Q: The target is a DUF5085 domain-containing protein from Lactobacillales, with this sequence: MFNKRKEKKEIRVGFNQTIHFENVVSRYYQVDLKDFAKVFEDFITTVVQSGYTPTSNFFYAINSDLEDPIDMLLQVFIPVEEEKSYELPEEYRYQSYYEIINMLGVRVEGDSEDQFSEGIRMLVEQIVDMDAELASPPFYFVNQIDGKTFTDILIKISE

The starting design is a 64-residue minibinder: MSLKERVERLRRRFPDYVSILIYVLRVGYVLAVRLDGKVEVYEGDEEEIEEVLDELEEYLESLE

Computed backbone of the complex, before any changes:
């Protein structure tokens, strides 16, 4: 017996959300799930060692429509102060501008996989209800607010 | 054929069938479907979603 949608009364999908950052460093990783903590630590360390100064927490995107869940394509991003490209190791990218518009967003409390799945279910339910299409992978922003962990999950749509 | 390909075939064959399939890391597949003005969301591994698609296809064929 498959799970049907359960009513989630207090979480709402936001419309017309935007990712907008100037001066962003990013890298793609093809990694096993067990290595995520190492990837995030390596990413931040390398960005700082390359001479950049992070201005906010990193965020990431996961290609979730892959048929092989072991070979995930992860992209990690961090905004930085520096307005120019320095010498970066291979596979790191500096972008002076990063923007994605027309996104749906949801905030879930926590950062567990079950909570991410709850957020994704809400987003895709909304997308199907409005007869829109997916136009990006999910983006994840993990934040601390008043001592609690919240995750914003954003997906671009097209009509 | 893959789940993605199967969902796409159903969308072409049944124009009123609206669906999104997405894989969620470590959780499995999420399938959202709109039928008769109602949206239902299913979650499961590949085999579980195949069973859902089997039932949906039979239902859609019964309406033709």
């Amino acid at each position: 017996m498959f799970n049907k949608r359960k009513e989630k009364k207090e979480i709402r999908v936001g419309f017309n959300q935007t990712i907008h950052f100037e001066n962003v460093v990013s890298r793609y990783y093809q990694v096993d799930l067990k290595d995520f903590a190492k990837v995030f630590e390596d990413f931040i360390t390398t960005v700082v060692q390359s001479g950049y100064t992070p201005t906010s927490n990193f965020f990431y995107a996961i290609n979730s429509d892959l048929e092989d869940p072991i070979d995930m394509l992860l992209q990690v991003f961090i905004p930085v102060e520096e307005e120019k490209s320095y010498e970066l190791p291979e596979e790191y990218r500096y972008q002076s501008y990063y923007e994605i518009i027309n996104m749906l967003g949801v905030r879930v409390e926590g950062d567990s996989e079950d909570q991410f799945s709850e957020g994704i279910r809400m987003l895709v339910e909304q997308i199907v209800d409005m007869d829109a299409e997916l136009a990006s992978p999910p983006f994840y922003f993990v934040n601390q607010i008043d001592g609690k962990t919240f995750t914003d999950i954003l997906i671009k749509i097209s009509e | 054929m893959s789940l993605k390909e199967r969902v796409e075939r159903l969308r072409r064959r049944f124009p009123d069938y609206v669906s999104i399939l997405i894989y969620v890391l470590r959780v499995g597949y999420v399938l959202a479907v709109r039928l008769d003005g109602k949206v239902e969301v299913y979650e499961g591994d590949e085999e579980e979603i195949e069973e859902v698609l089997d039932e949906l296809e039979e239902y859609l064929e019964s309406l033709e």

Where do they meet?

A: Mainly along a target helix carrying Glu113, Ser117, Ile120, Arg121, Val124 and Val128, which the binder covers with three strands. The binder also reaches the target's Leu33, Leu134 and a loop around Ser64 and Pro69. All structures here are computed rather than measured, and each change in binding reflects how a prediction rates that variant's interface.

Q: What does the mutation R26F do?

A: The binder's Arg26, in a loop, rests against target Leu33 and forms a salt bridge with Glu113. The candidate ranks lower, so the starting sequence remains the working design. It has no reliable placement on the target, perhaps because the ring offers nothing here to offset the lost charge pair.

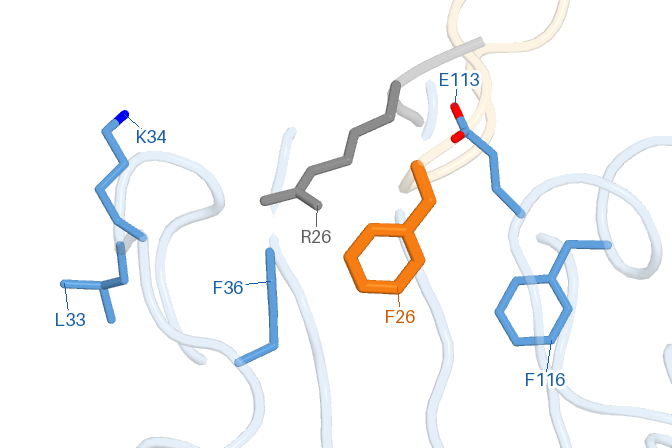
R26F beside target Leu33 and Glu113, with the old side chain gray, the new one orange and target residues blue. Here and below, any dashes link polar atoms that lie close in one sampled model; the text goes by what most predictions agree on, which may be fewer bonds.

Q: What about A32V, V39I and E43V together?

A: On the binder's strands, Ala32 touches target Val124 and Val128, Val39 touches Glu125, Val128 and Asp129, and Glu43 bonds to Ser117 and Arg121. The predicted loss is large, and the mutations are dropped. The binding mode becomes uncertain. Crowding against the helix or the loss of Glu43's polar partners could be responsible.

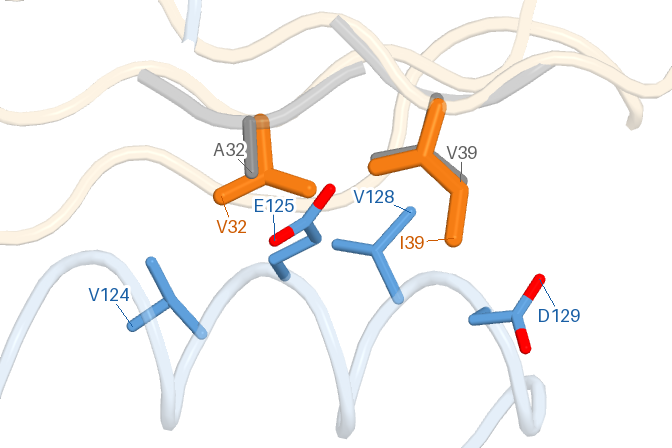
V39I and A32V, overlaid on the earlier pose, near target Val124, Glu125, Val128 and Asp129.

Q: And V30L?

A: Val30, on the binder's second strand, contacts target Arg121. This candidate comes out ahead in the prediction and becomes the working design. Leu30 keeps that contact and also reaches Ile120, so the longer side chain probably buries more nonpolar surface. Elsewhere, binder Arg11 gains a salt bridge with target Glu133, and binder Tyr23 a hydrogen bond to Ser64.

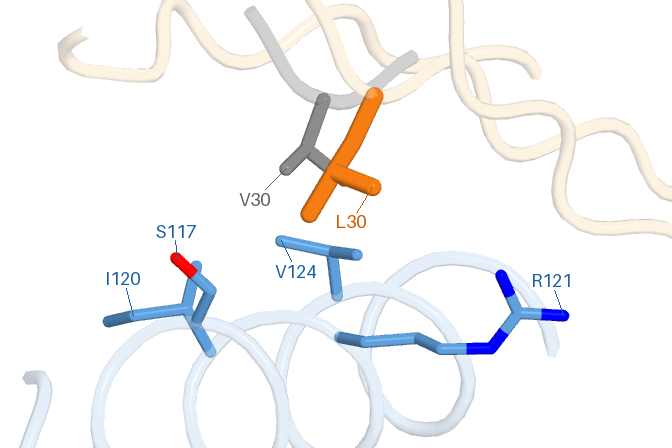
V30L among target Ser117, Ile120, Arg121 and Val124.

Q: How do L21I, L25P and R26F fare as a set?

A: Leu21, on the binder's first strand, lies against target Val124, Ile127 and Leu134. In the following loop, Leu25 now only grazes Ser117, while Arg26 still meets Leu33 and Glu113. The calculation favors the set, and all three are carried forward.

The binder shifts position. Pro25 nestles against target Leu33, Ile62 and Met72, Phe26 lies on Leu33 and Glu113, and Ile21 only brushes Leu66 and Leu134. Binder Lys4 trades a salt bridge with target Asp65 for contact with Leu66, and Tyr23 loses its hydrogen bond. Since R26F alone was disfavored, its effect seems to depend on context. Proline may shape the loop to suit this nonpolar patch, though no single mutation can be credited.

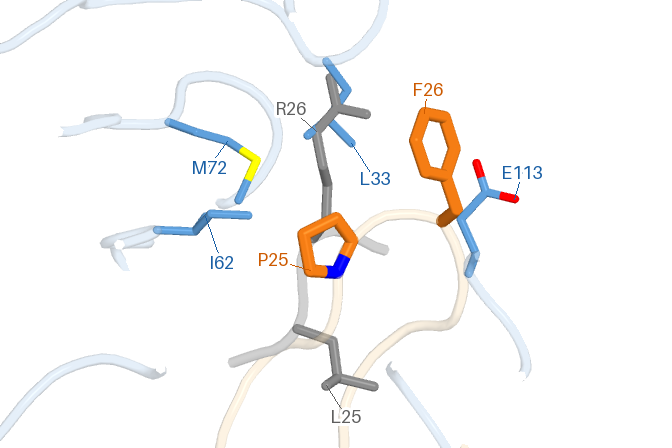
L25P and R26F near target Leu33, Ile62, Met72 and Glu113, with the old binder overlaid on the new pose.

Q: What happens with E40Y and Y42F?

A: Glu40 and Tyr42 lie on the binder's third strand, and neither has a lasting contact with the target. The candidate ranks far lower and is set aside. The new rings make no steady contact either. Binder Arg34 stops packing against target Asp129, but such small shifts hardly explain the result.

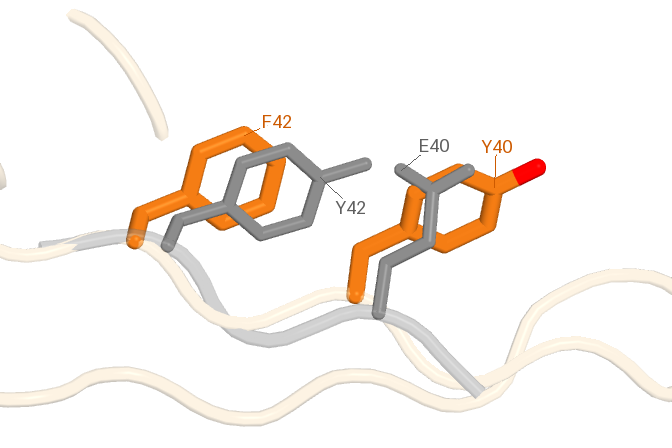
E40Y and Y42F, with no target residue close enough to draw.

Q: What of K4F, Y23F and A32V?

A: Lys4, in the binder's first helix, touches target Leu66. Tyr23 lies against Ser64 and Pro69, and Ala32 against Val124 and Val128. The predicted effect is strongly negative, leaving the working design unchanged. No dependable pose emerges. Both candidates containing A32V have fallen far behind, which hints at limited room there, but neither isolates it.

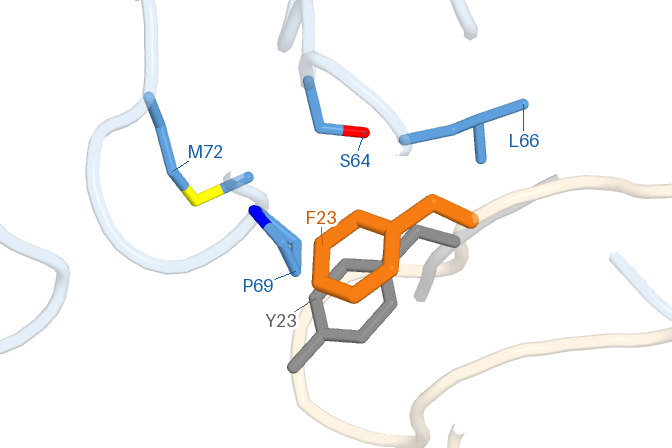
Y23F, overlaid on the earlier pose, near target Ser64, Leu66, Pro69 and Met72.

Q: How does the combination of V18Y, L30R and V41Q compare?

A: Each sits on a different binder strand. Val18 touches target Val128 and Asp131, Leu30 touches Ile120 and Arg121, and Val41 meets Arg121 and Glu125. It comes out behind in the prediction and is not kept.

Tyr18 adds a hydrogen bond to the backbone of target Ala132, and Arg30 adds one to Ser117. However, Gln41 loses Glu125, and binder Pro25 loses target Leu33. The new bonds may not repay the lost packing, or the cost of putting a positive charge beside target Arg121.

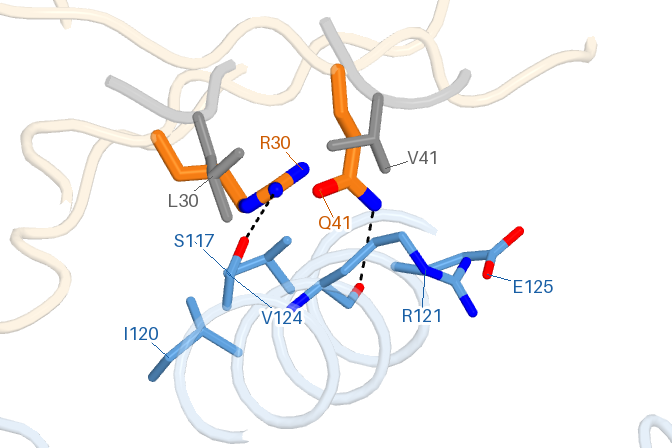
L30R and V41Q near target Ser117, Ile120, Arg121, Val124 and Glu125.

Q: What does Y23L do?

A: It replaces the first-strand ring that rests on target Ser64 and Pro69. The calculation strongly disfavors it, so tyrosine stays. Leu23 touches both residues and Leu66 as well, so the contacts alone don't account for the drop. Tyrosine's flat ring or hydroxyl may suit this loop better, consistent with the loss in the candidate containing Y23F.

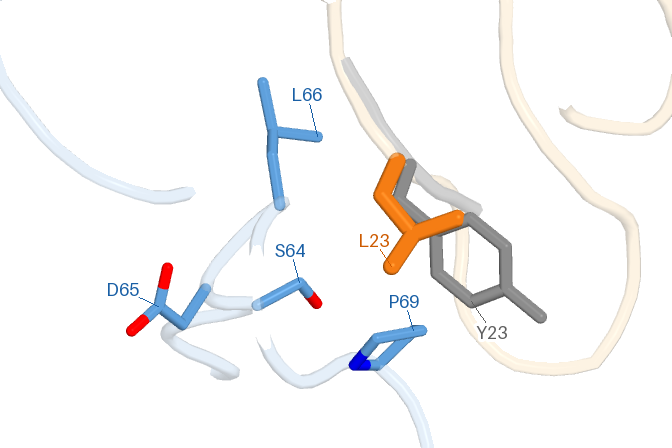
Y23L beside target Ser64, Asp65, Leu66 and Pro69.

Q: And E40Y by itself?

A: Binder Glu40 has no stable partner on the target. The result is a large predicted loss, and glutamate is retained. Tyr40 finds no partner either, while binder Arg34 actually gains a salt bridge with target Asp131. The cause is unclear, but this mutation alone could account for the earlier loss alongside Y42F.

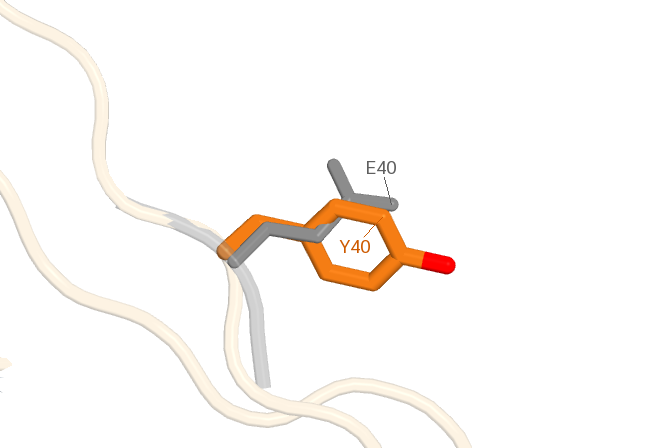
E40Y, with no target residue within drawing range.

Q: What about S2K with I20F?

A: Ser2, near the binder's N-terminus, touches target Glu67. Ile20, on the first strand, sits in a nonpolar patch formed by target Val124, Ile127 and Leu134. The pair falls far behind the working design in the prediction and is discarded.

Lys2 scarcely reaches Glu67. Phe20 keeps the patch and adds Val128, but binder Val18 loses Val128 and Asp131. The bulkier ring may displace its neighbor, although S2K could contribute too.

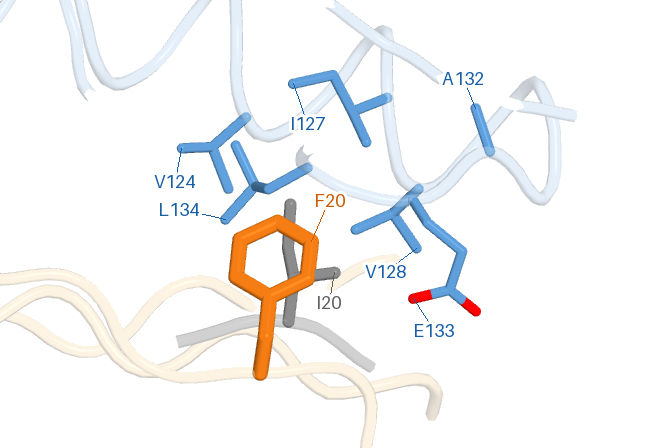
I20F among target Val124, Ile127, Val128 and Leu134.

Q: How do R34Y and V39K turn out?

A: Binder Arg34, on the second strand, lies against target Asp129 and hydrogen-bonds to its backbone. Val39 rests on Glu125, Val128 and Asp129. This candidate ranks much lower and is not adopted. Its position on the target is unresolved. Lysine might seem suited to these acidic neighbors, but losing valine's compact packing or arginine's hydrogen bond may outweigh any attraction.

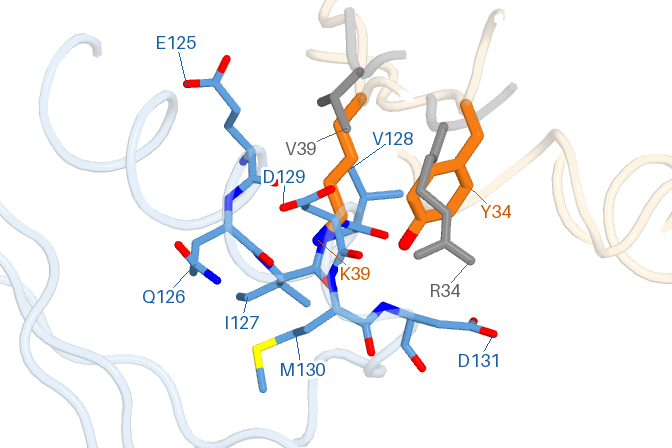
R34Y and V39K, overlaid on the earlier pose, near target Glu125, Val128, Asp129 and Asp131.

Q: What is the effect of I20S, F26K and E43Q?

A: Binder Ile20 covers target Val124, Ile127 and Leu134, Phe26 meets Leu33 and Glu113, and Glu43 pairs with Arg121. The predicted effect is sharply negative, and none is kept. The prediction settles on no clear arrangement, plausibly because two nonpolar anchors and a salt bridge are removed at once.

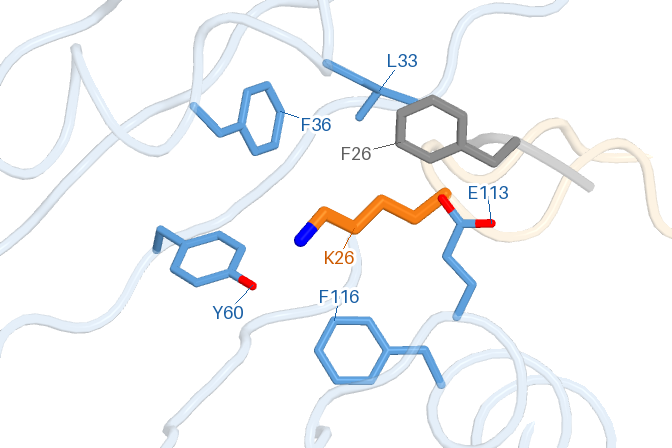
F26K near target Leu33, Phe36, Tyr60 and Glu113.

Q: And Y17K?

A: Tyr17 sits in the loop before the binder's first strand, without a persistent target contact. The mutation is heavily disfavored by the calculation, so the working design stands. No trustworthy pose remains, which the contacts cannot explain. The tyrosine might support the binder's own fold.

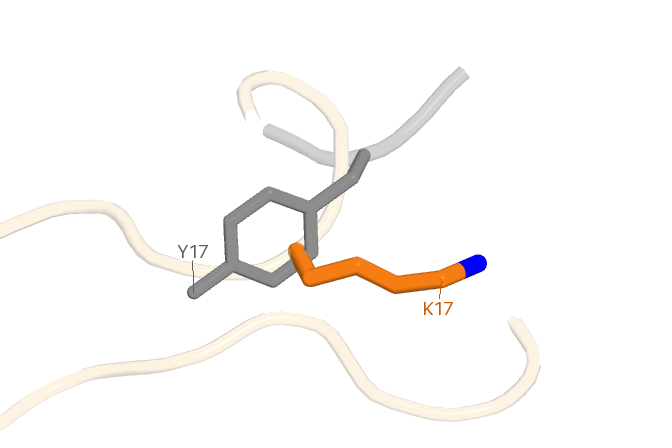
Y17K, with no target residue near enough to show.

Q: What do K4S and R11K do?

A: Both positions are in the binder's first helix, where Lys4 touches target Leu66 and Arg11 forms a salt bridge with Glu133. Together they give a predicted gain, and both enter the working design. Ser4 makes only glancing contact with Leu66, while Lys11 preserves the salt bridge. No added contact explains the gain, and the two effects cannot be separated.

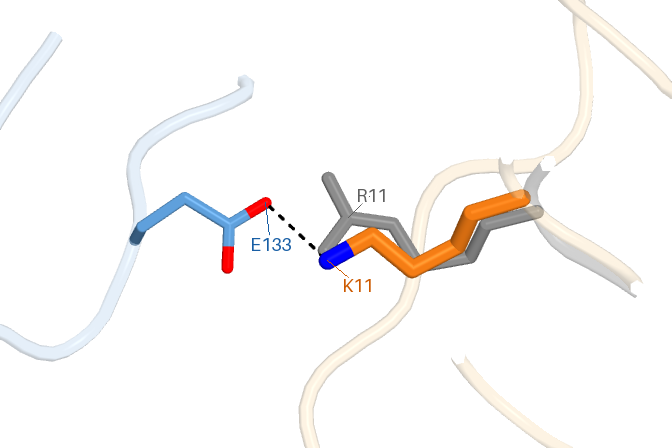
R11K beside target Glu133.

Q: What about I20E?

A: Binder Ile20 still rests on target Val124, Ile127 and Leu134. The candidate comes out far behind in the prediction, and isoleucine stays. The binder no longer has a well-defined placement, probably because burying a carboxylate among nonpolar side chains is costly. Given the losses in candidates with serine or phenylalanine here, both size and hydrophobicity may matter.

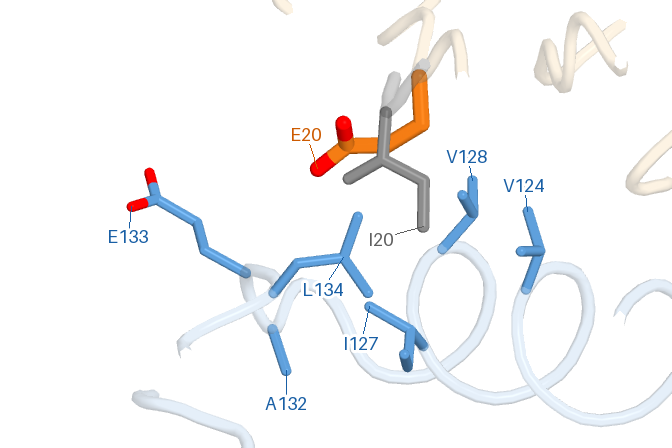
I20E among target Val124, Ile127, Val128 and Leu134.

Q: How do I20Y, I22W and V39F fare?

A: Beside Ile20 and its nonpolar patch, binder Ile22 contacts target Ile120, Leu134 and Pro138. Val39 lies on Glu125, Val128 and Asp129. The predicted loss is steep, and all three are dropped. The pose is too uncertain to read, but three large rings may overfill spaces suited to smaller branched side chains.

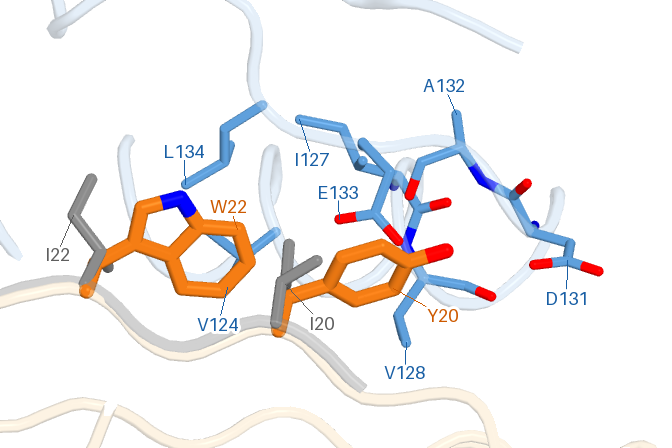
I20Y and I22W, overlaid on the earlier pose, near target Val124, Ile127, Val128 and Leu134.

Q: And I21V, F26Y and R34E?

A: Binder Ile21 lightly touches target Leu66 and Leu134, Phe26 rests on Leu33 and Glu113, and Arg34 bonds to the backbone of Asp129. The set ranks far below the working design and is left out. No convincing pose is found. Glutamate cannot donate arginine's hydrogen bond and may be repelled by Asp129, though the other mutations could share the blame.

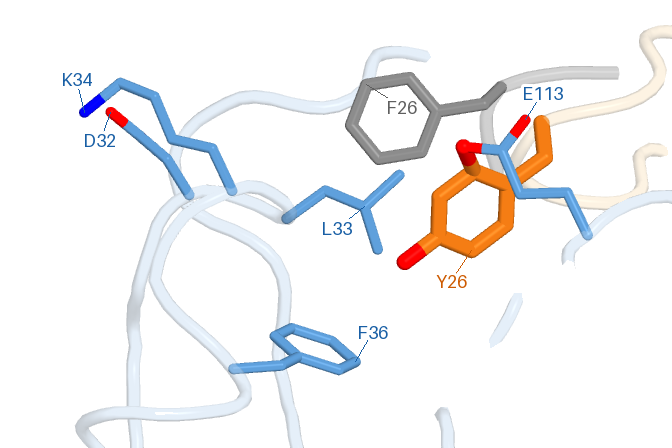
F26Y near target Leu33, Lys34, Phe36 and Glu113.

Q: Which design is best overall?

A: The one carrying K4S, R11K, L21I, L25P, R26F and V30L. It ranks far higher than the start, and its interface is predicted with confidence.

Its sequence is: MSLSERVERLKRRFPDYVSIIIYVPFVGYLLAVRLDGKVEVYEGDEEEIEEVLDELEEYLESLE

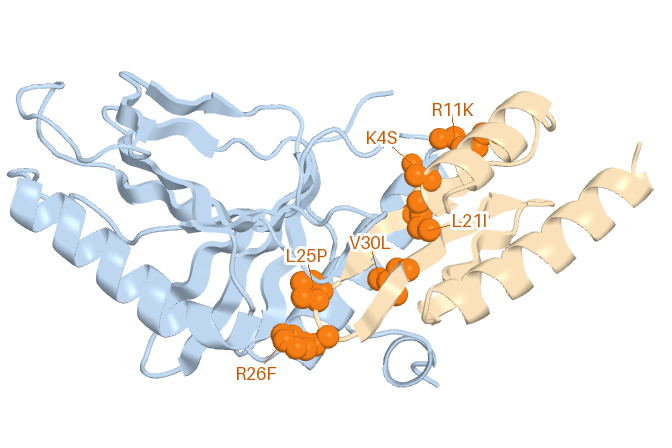
The final complex, with the target pale blue, the binder pale orange and side chains that differ from the start as orange spheres.

Q: What does this target want from a binder?

A: The predictions favor medium-sized aliphatic side chains over the target's helix and the adjoining Leu134: binder Ile20 on Val124, Ile127 and Leu134, and Leu30 reaching Ile120. Binder Ile22, Ala32 and Val39 complete that surface, though their replacements appear only in combinations. The predictions also favor Tyr23 against target Ser64 and Pro69, and Pro25 with Phe26 around target Leu33, introduced together with Ile21.

At the edges, the best design keeps charged partners: binder Lys11 with target Glu133, Glu43 with Arg121, and Arg34 with the backbone of Asp129.

The predictions argue against a charge at binder position 20 and, less directly, against a charge at 30 or extra bulk at 20, 22, 32 and 39. They also favor keeping binder Tyr17 and Glu40, although neither has a steady contact with the target.